The nanobody covered a patch made mostly of β-strands, with a little helical surface alongside, on a 2-isopropylmalate synthase LeuA allosteric (dimerisation) domain-containing protein. Every structure and binding outcome described here was computed, and none was checked by experiment.

Target sequence: MTQVSLIKMKAEETLPAPKGERFVVHLWPDQKSGHGGEGSSLIDALDACLKRMLNSLKLGEFNGQTSISAWRFLPGSDTDEKLRHRIWVEVTFKGARKCFDGSGETELMAVFAALSVCYRTLFNIELVRVQ

Starting nanobody sequence: QVQLVESGGGSVQAGGSLRLSCAASGKTSRIAIYGWFRQAPGKEREGVAALLTGVGRTYYADSVKGRFTVSLDNAKNTVYLQMNSLKPEDTALYYCAASGRLYGDLLDEKDYKYWGQGTQVTVSA

Structure prediction before any mutation:
């Protein structure tokens, strides 16, 4: 089990641009290093950002083995604010389709939760937020 | 918690059909996936079919594709397994299962938290 700690995670939605990239995600594994990723959706931006960060940490050997093939936000918890947002994600891995879900207080946290299960399951990499 | 109760098992000749039912109760709004599993005598339990509640997508083991159909009646919180063109090798104890989370594979029994008691299906040659 390889563990990757994150001390900060942030997302921004930008105004429409000619390239259609509307989301930027930033991840900080430590105080001095930040990684950015962009995409037309929040999960595509996080996926891009995670892959760049993992390359920098010399853990990117598996990056070409996954792609986001589908996703949809679903109704989250009505009673638990920490699970208000929920996402379903389909990942293509070595030609097979694998499904994950995640929930969180924000959309970014829900997407992060889903991809955390994905990386732990497929690559034995545990993504841990330091709070 | 979630409780699952199967029904509809029985005996049928090869080529016949059966419909299994799984009545779910409790905190069913938190279920992300229903699965059907089966265990033949002397064999390990295997996944047969799964249904993702949020997006309605279904998945089947290769051995039952085109013959079995999984469906959900949300109003009744009941999951069905329609089994057509039954073969003697379909003889097994059939289990309904559910999980609140998705862990990648949809027919892996270790990813399911809630289980029914099972209903016997016997297919005669």
């Amino acid at each position: 089990m390889t563990q990757v700690s994150l001390i900060k995670m942030k997302a921004e939605e930008t105004l429409p641009a000619p390239k259609g990239e509307r989301f930027v995600v930033h991840l900080w594994p430590d105080q001095k290093s930040g990684h950015g990723g962009e995409g037309s959706s929040l999960i595509d931006a996080l996926d891009a950002c995670l892959k760049r960060m993992l390359n920098s940490l010399k853990l990117g050997e598996f990056n070409g083995q996954t792609s986001i093939s589908a996703w949809r936000f679903l109704p989250g918890s009505d009673t638990d604010e920490k699970l208000r947002h929920r996402i379903w994600v389909e990942v293509t891995f070595k030609g097979a389709r694998k499904c994950f879900d995640g929930s969180g207080e924000t959309e970014l946290m829900a997407v992060f939760a889903a991809l955390s299960v994905c990386y732990r399951t497929l690559f034995n990499i545990e993504l841990v937020r330091v709070q | 918690q979630v409780q699952l109760v199967e029904s509809g098992g029985g005996s049928v000749q090869a080529g016949g059909s059966l419909r299994l039912s799984c009545a779910a109760s409790g905190k069913t709004s938190r279920i992300a996936i229903y699965g059907w599993f089966r265990q033949a005598p002397g064999k390990e339990r295997e996944g047969v079919a799964a249904l993702l509640t949020g997006v309605g997508r279904t998945y089947y083991a290769d051995s039952v594709k085109g013959r079995f159909t999984v469906s959900l009646d949300n109003a009744k919180n009941t999951v069905y397994l329609q089994m057509n063109s039954l073969k003697p090798e379909d003889t097994a104890l059939y289990y309904c299962a559910a999980s609140g989370r998705l862990y990648g594979d949809l027919l892996d029994e270790k990813d399911y938290k809630y289980w029914g008691q099972g209903t016997q299906v016997t297919v005669s040659a």

Residues are numbered sequentially along each chain, not by an antibody scheme. The target's strands offered nonpolar side chains (Leu74, Trp88, Cys99, Phe100) among charged ones (Arg72, Glu90, Arg97, Lys98, Asp101), while Val117 and Thr121 belonged to the helical part.

In the binder's CDR2 loop, Leu52 and Val55 lay against target Trp88, and Arg57 formed a salt bridge with target Glu90. Its CDR3 loop ran along the target strand from Lys98 to Asp101. Each variant was compared with the parent sequence, meaning the best design up to that point.

## Serine at position 104

Swapping in serine in place of Gly104 was predicted to leave the nanobody a far weaker binder. This CDR3 glycine had made a backbone-to-backbone hydrogen bond with target Cys99. With serine, the complex could not be modelled reliably, so there were no new contacts to inspect. Glycine lacks a side chain and tolerates unusual backbone angles, and either property may have helped the loop approach the strand. The swap was dropped.

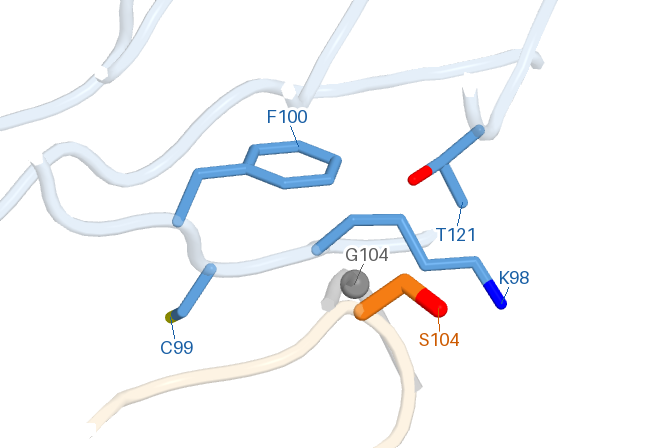
Serine in place of Gly104, with the old residue in gray, the new one in orange, and target Lys98, Cys99, Phe100 and Thr121 in blue. Only one of the repeated predictions is pictured each time, with dashes for its possible hydrogen bonds; only those that persist from model to model count as bonds in the text.

## Glutamate at position 105

With glutamate in place of Asp105, affinity was estimated to be lower than that of the parent sequence. The CDR3 aspartate had formed a salt bridge with target Lys98. Glutamate kept the bridge and also rested against the lysine, so the contacts alone did not explain the loss. Its longer, more flexible side chain may have been costlier to hold in position. Aspartate stayed.

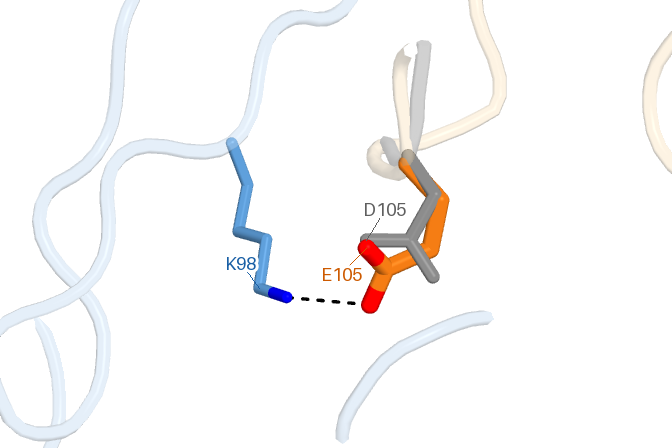
Glutamate in place of Asp105, beside target Lys98.

## Tyrosine at position 100

Following a swap to tyrosine in place of Gly100, the nanobody was predicted to bind more strongly. Both residues only grazed target Asp101, so no new contact accounted for the gain. One possibility is that a larger, less flexible residue steadied CDR3. This variant became the parent sequence.

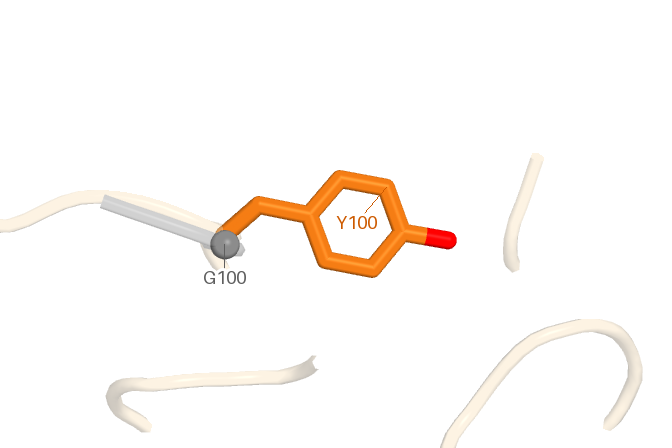
Tyrosine in place of Gly100, with no target residue near enough to be drawn.

## Valine at 106 and asparagine at 111

Putting valine in place of Leu106 and asparagine in place of Asp111 gave a stronger predicted binder. Both sat in CDR3. The shorter valine lay against target Cys99, as leucine had, while position 111 lost its negative charge and had no lasting contact with the target before or after. Elsewhere, binder Tyr59 settled against Cys99. The gain could not be assigned to either swap alone, and both were carried forward.

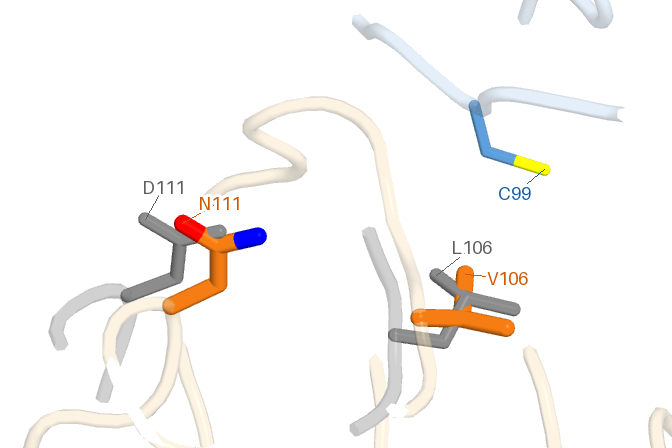
Valine in place of Leu106 and asparagine in place of Asp111, shown with target Cys99.

## Isoleucine at position 52

The variant with isoleucine in place of Leu52 had a higher estimated affinity than the parent sequence. Leucine had rested on target Trp88, whereas isoleucine reached both Trp88 and Cys99. Nearby in CDR2, Val55 picked up target Leu74, although binder Arg101 lost some packing against target Asp101. Isoleucine branches closer to the backbone than leucine, a shape that appeared to suit this nonpolar patch. The swap joined the parent sequence.

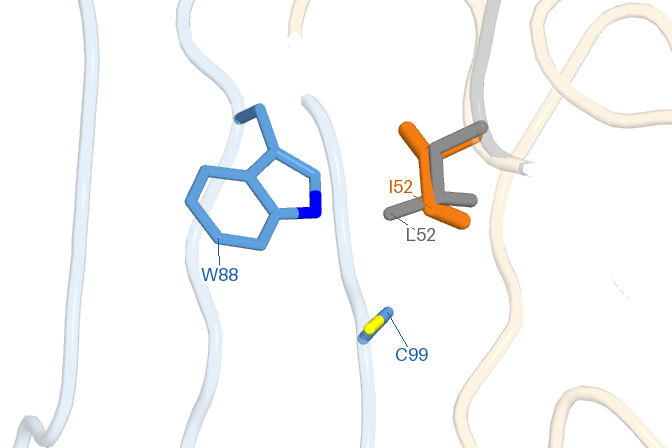
Isoleucine in place of Leu52, with target Trp88 and Cys99.

## Alanine at 54 and leucine at 103

With alanine in place of Gly54 and leucine in place of Tyr103, the nanobody was expected to bind about as strongly as before. In CDR2, alanine turned a glancing contact with target Leu74 into a firmer one. In CDR3, leucine skimmed target Cys99, Phe100, Val117 and Thr121, just as tyrosine had.

Binder Arg101 and Leu102 engaged target Asp101 more closely, and Leu102 reached target Trp88. Meanwhile, binder Ile52 and Val55 lost their packing on target Trp88 and Leu74, respectively. These shifts may have cancelled out, and neither swap was kept.

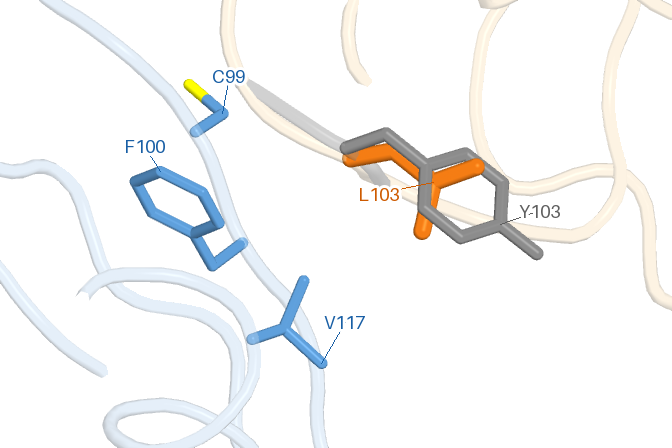
Leucine in place of Tyr103, near target Cys99, Phe100 and Val117.

## Isoleucine at 53 and phenylalanine at 106

Swapping in isoleucine in place of Thr53 and phenylalanine in place of Val106 left a much weaker binder by prediction. The CDR2 threonine had only brushed target Leu74, while the CDR3 valine had sat against target Cys99. No dependable arrangement of the complex emerged. An aromatic ring may have been too bulky beside Cys99, but its effect could not be separated from that of the isoleucine. Both were discarded.

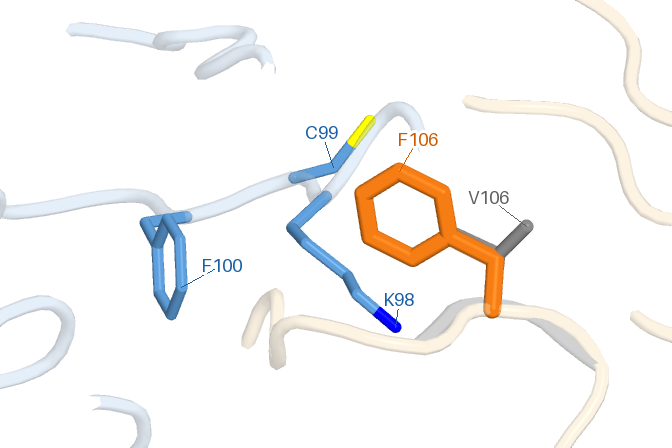
Phenylalanine in place of Val106, with the variant laid onto the parent's pose beside target Lys98, Cys99 and Phe100.

## Leucine at position 104

Affinity with leucine in place of Gly104 was estimated to be far below that of the parent sequence. Where glycine had hydrogen-bonded to the backbone of target Cys99, the leucine variant could not be placed on the target with any certainty. Since a small polar residue and a larger nonpolar one had both fared badly, the difficulty seemed to lie in having a side chain here at all. Glycine was retained.

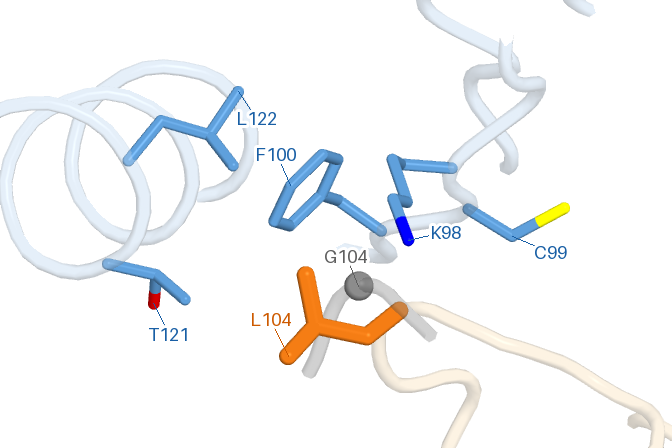
Leucine in place of Gly104, among target Lys98, Cys99, Phe100, Thr121 and Leu122.

## Methionine at position 53

After methionine was put in place of Thr53, predicted binding was about as strong as before. Both residues made only slight contact with target Leu74, suggesting that this CDR2 position lay at the rim of the interface, where a longer side chain found little to hold. The parent sequence kept threonine.

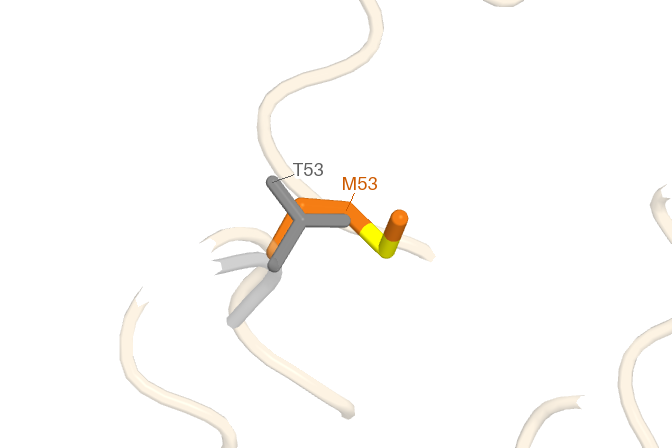
Methionine in place of Thr53, with no target residue close enough to appear.

## Aspartate at position 104

Introducing aspartate in place of Gly104 was predicted to make the nanobody a far weaker binder. The backbone hydrogen bond to target Cys99 survived, and the new side chain pressed against target Lys98, Phe100 and Thr121, forming a salt bridge with the lysine. Other CDR3 contacts appeared too, including a backbone hydrogen bond between binder Tyr100 and target Arg86.

However, binder Asp105 lost its own bridge to Lys98, and in CDR2, Ile52 and Val55 lost their hold on target Cys99 and Leu74, respectively. The aspartate seemed to have taken its neighbour's partner and disturbed the wider fit, a reminder that new contacts can come at the expense of existing ones. It was not adopted.

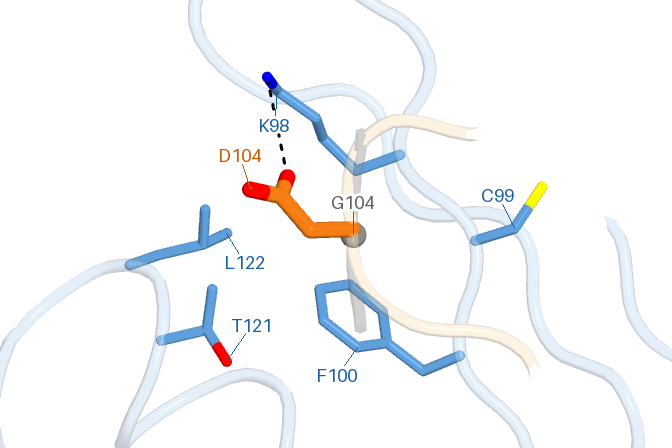
Aspartate in place of Gly104, with target Lys98, Cys99, Phe100, Thr121 and Leu122.

## Glycine at position 57

The variant carrying glycine in place of Arg57 had a lower computed affinity than the parent sequence. This CDR2 arginine had lain against target Trp88 and paired with target Glu90, though it also sat near the positive charge of target Arg97. Glycine made no stable contact, and extra packing between binder Arg101 and target Asp101 did not compensate. The arginine's attractions apparently outweighed the nearby repulsion, and it stayed.

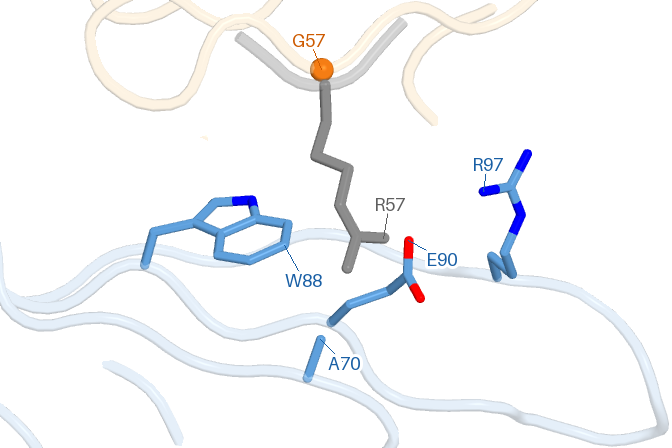
Glycine in place of Arg57, shown with target Ala70, Trp88, Glu90 and Arg97.

## Phenylalanine at position 57

Following a swap to phenylalanine in place of Arg57, the nanobody was modelled as binding much more weakly. The ring still met target Trp88 but could not form the salt bridge to Glu90. Binder Val55 also slipped off target Leu74, while binder Arg101 gained packing on target Asp101. The missing charge pair plausibly hurt both variants at this position, and a rigid nonpolar ring among charged target residues may have added a further cost. The parent sequence was unchanged.

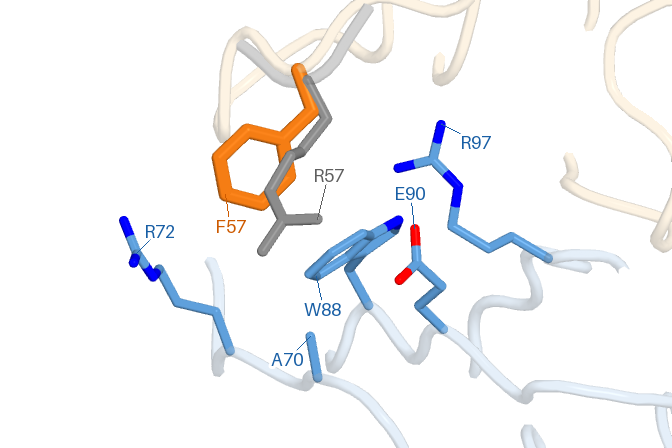
Phenylalanine in place of Arg57, near target Arg72, Trp88, Glu90 and Arg97.

## Serine at position 104 in the updated parent

Swapping in serine in place of Gly104, now alongside the accumulated swaps, gave a far weaker predicted binder. This time the complex could be interpreted. Serine kept the backbone hydrogen bond to target Cys99 and leaned on target Phe100. Binder Arg101 gained packing on target Asp101, and binder Val55 lost target Leu74. These modest changes did not explain so large a drop, although crowding or backbone strain would fit every replacement tried here. Glycine remained.

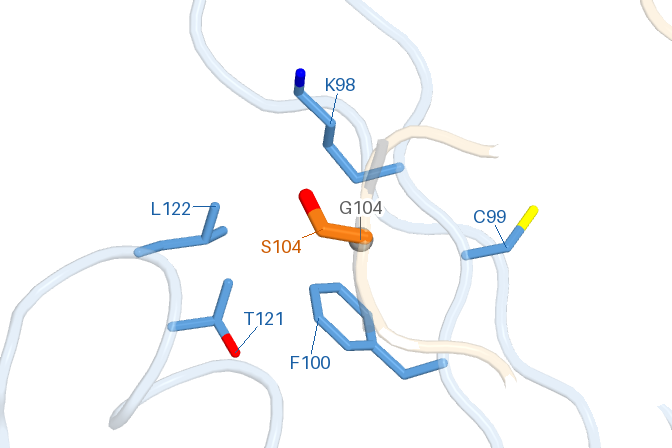
Serine in place of Gly104, beside target Lys98, Cys99, Phe100, Thr121 and Leu122.

## Lysine at 101 and alanine at 106

With lysine in place of Arg101 and alanine in place of Val106, estimated affinity fell far below that of the parent sequence. Lysine preserved the salt bridge to target Asp101 but lost arginine's hydrogen bond to that residue's backbone. Arginine's branched tip can donate hydrogen bonds over a wider span than lysine's single amino group. Alanine, for its part, scarcely reached target Cys99, where valine had packed. Either CDR3 loss could have mattered, and neither swap was kept.

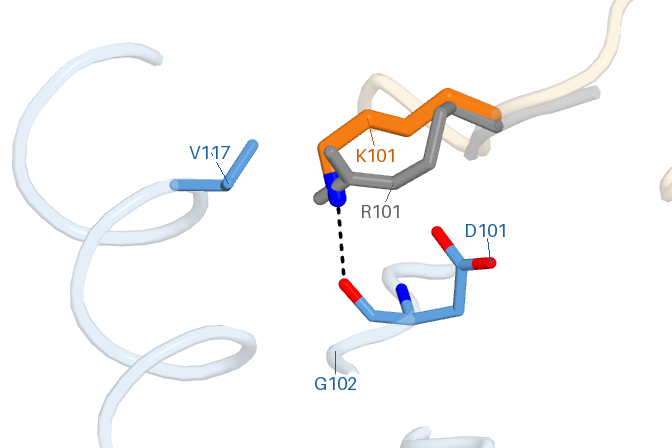
Lysine in place of Arg101, with target Asp101, Gly102 and Val117.

## Tryptophan at 52 and tyrosine at 55

After tryptophan was put in place of Ile52 and tyrosine in place of Val55, the nanobody was predicted to bind far more weakly. Isoleucine had fitted against target Trp88 and Cys99, and valine against target Arg72, Leu74 and Trp88. The variant yielded no trustworthy binding geometry. Large rings probably overcrowded this part of CDR2, though neither was tested alone. Both swaps were dropped.

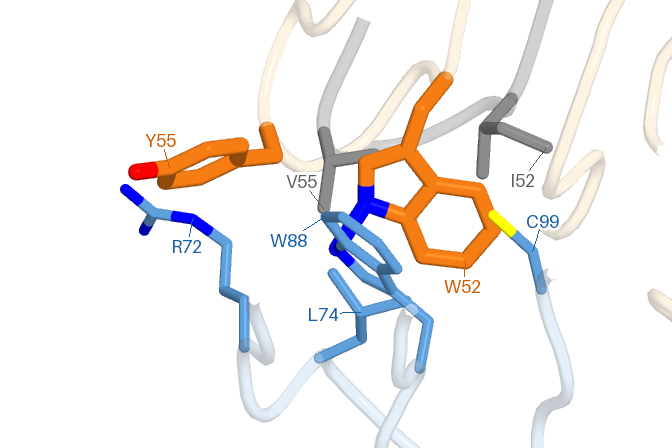
Tryptophan in place of Ile52 and tyrosine in place of Val55, with target Arg72, Leu74, Trp88 and Cys99.

## The resulting design and what the target favored

The best design carried isoleucine in place of Leu52, tyrosine in place of Gly100, valine in place of Leu106 and asparagine in place of Asp111. It was predicted to bind far better than the starting nanobody, and its interface was modelled with confidence.

Final sequence: QVQLVESGGGSVQAGGSLRLSCAASGKTSRIAIYGWFRQAPGKEREGVAALITGVGRTYYADSVKGRFTVSLDNAKNTVYLQMNSLKPEDTALYYCAASYRLYGDVLDEKNYKYWGQGTQVTVSA

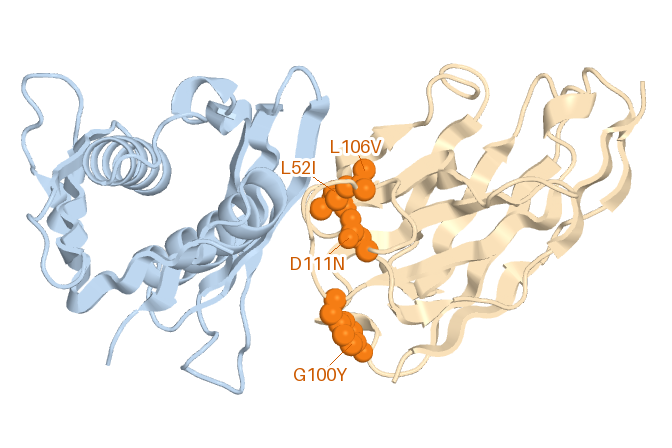
The whole final complex, with the target in pale blue, the binder in pale orange and the side chains that differ from the start as orange spheres.

In CDR3, the predictions favored a loop lying close along the target strand from Lys98 to Asp101, held by backbone hydrogen bonds from binder Leu102 and Gly104. Charge pairs flanked this stretch, with binder Arg101 facing target Asp101 and binder Asp105, preferred over glutamate, facing target Lys98. A medium-sized nonpolar residue such as valine suited binder position 106, although every change there came with another swap. Tyrosine was preferred to glycine at binder position 100 despite hardly meeting the target.

In CDR2, they favored compact, branched nonpolar side chains around target Trp88, namely isoleucine at 52 and valine at 55, with arginine at 57 to pair with target Glu90. Binder Tyr59, never varied, also hydrogen-bonded to Glu90 and lay against target Arg97 and Cys99. The predictions argued most clearly against adding a side chain at binder position 104 or giving up Arg57. More tentatively, because the evidence came from paired swaps, they argued against aromatic bulk at 52, 55 or 106, and against combining lysine at 101 with alanine at 106.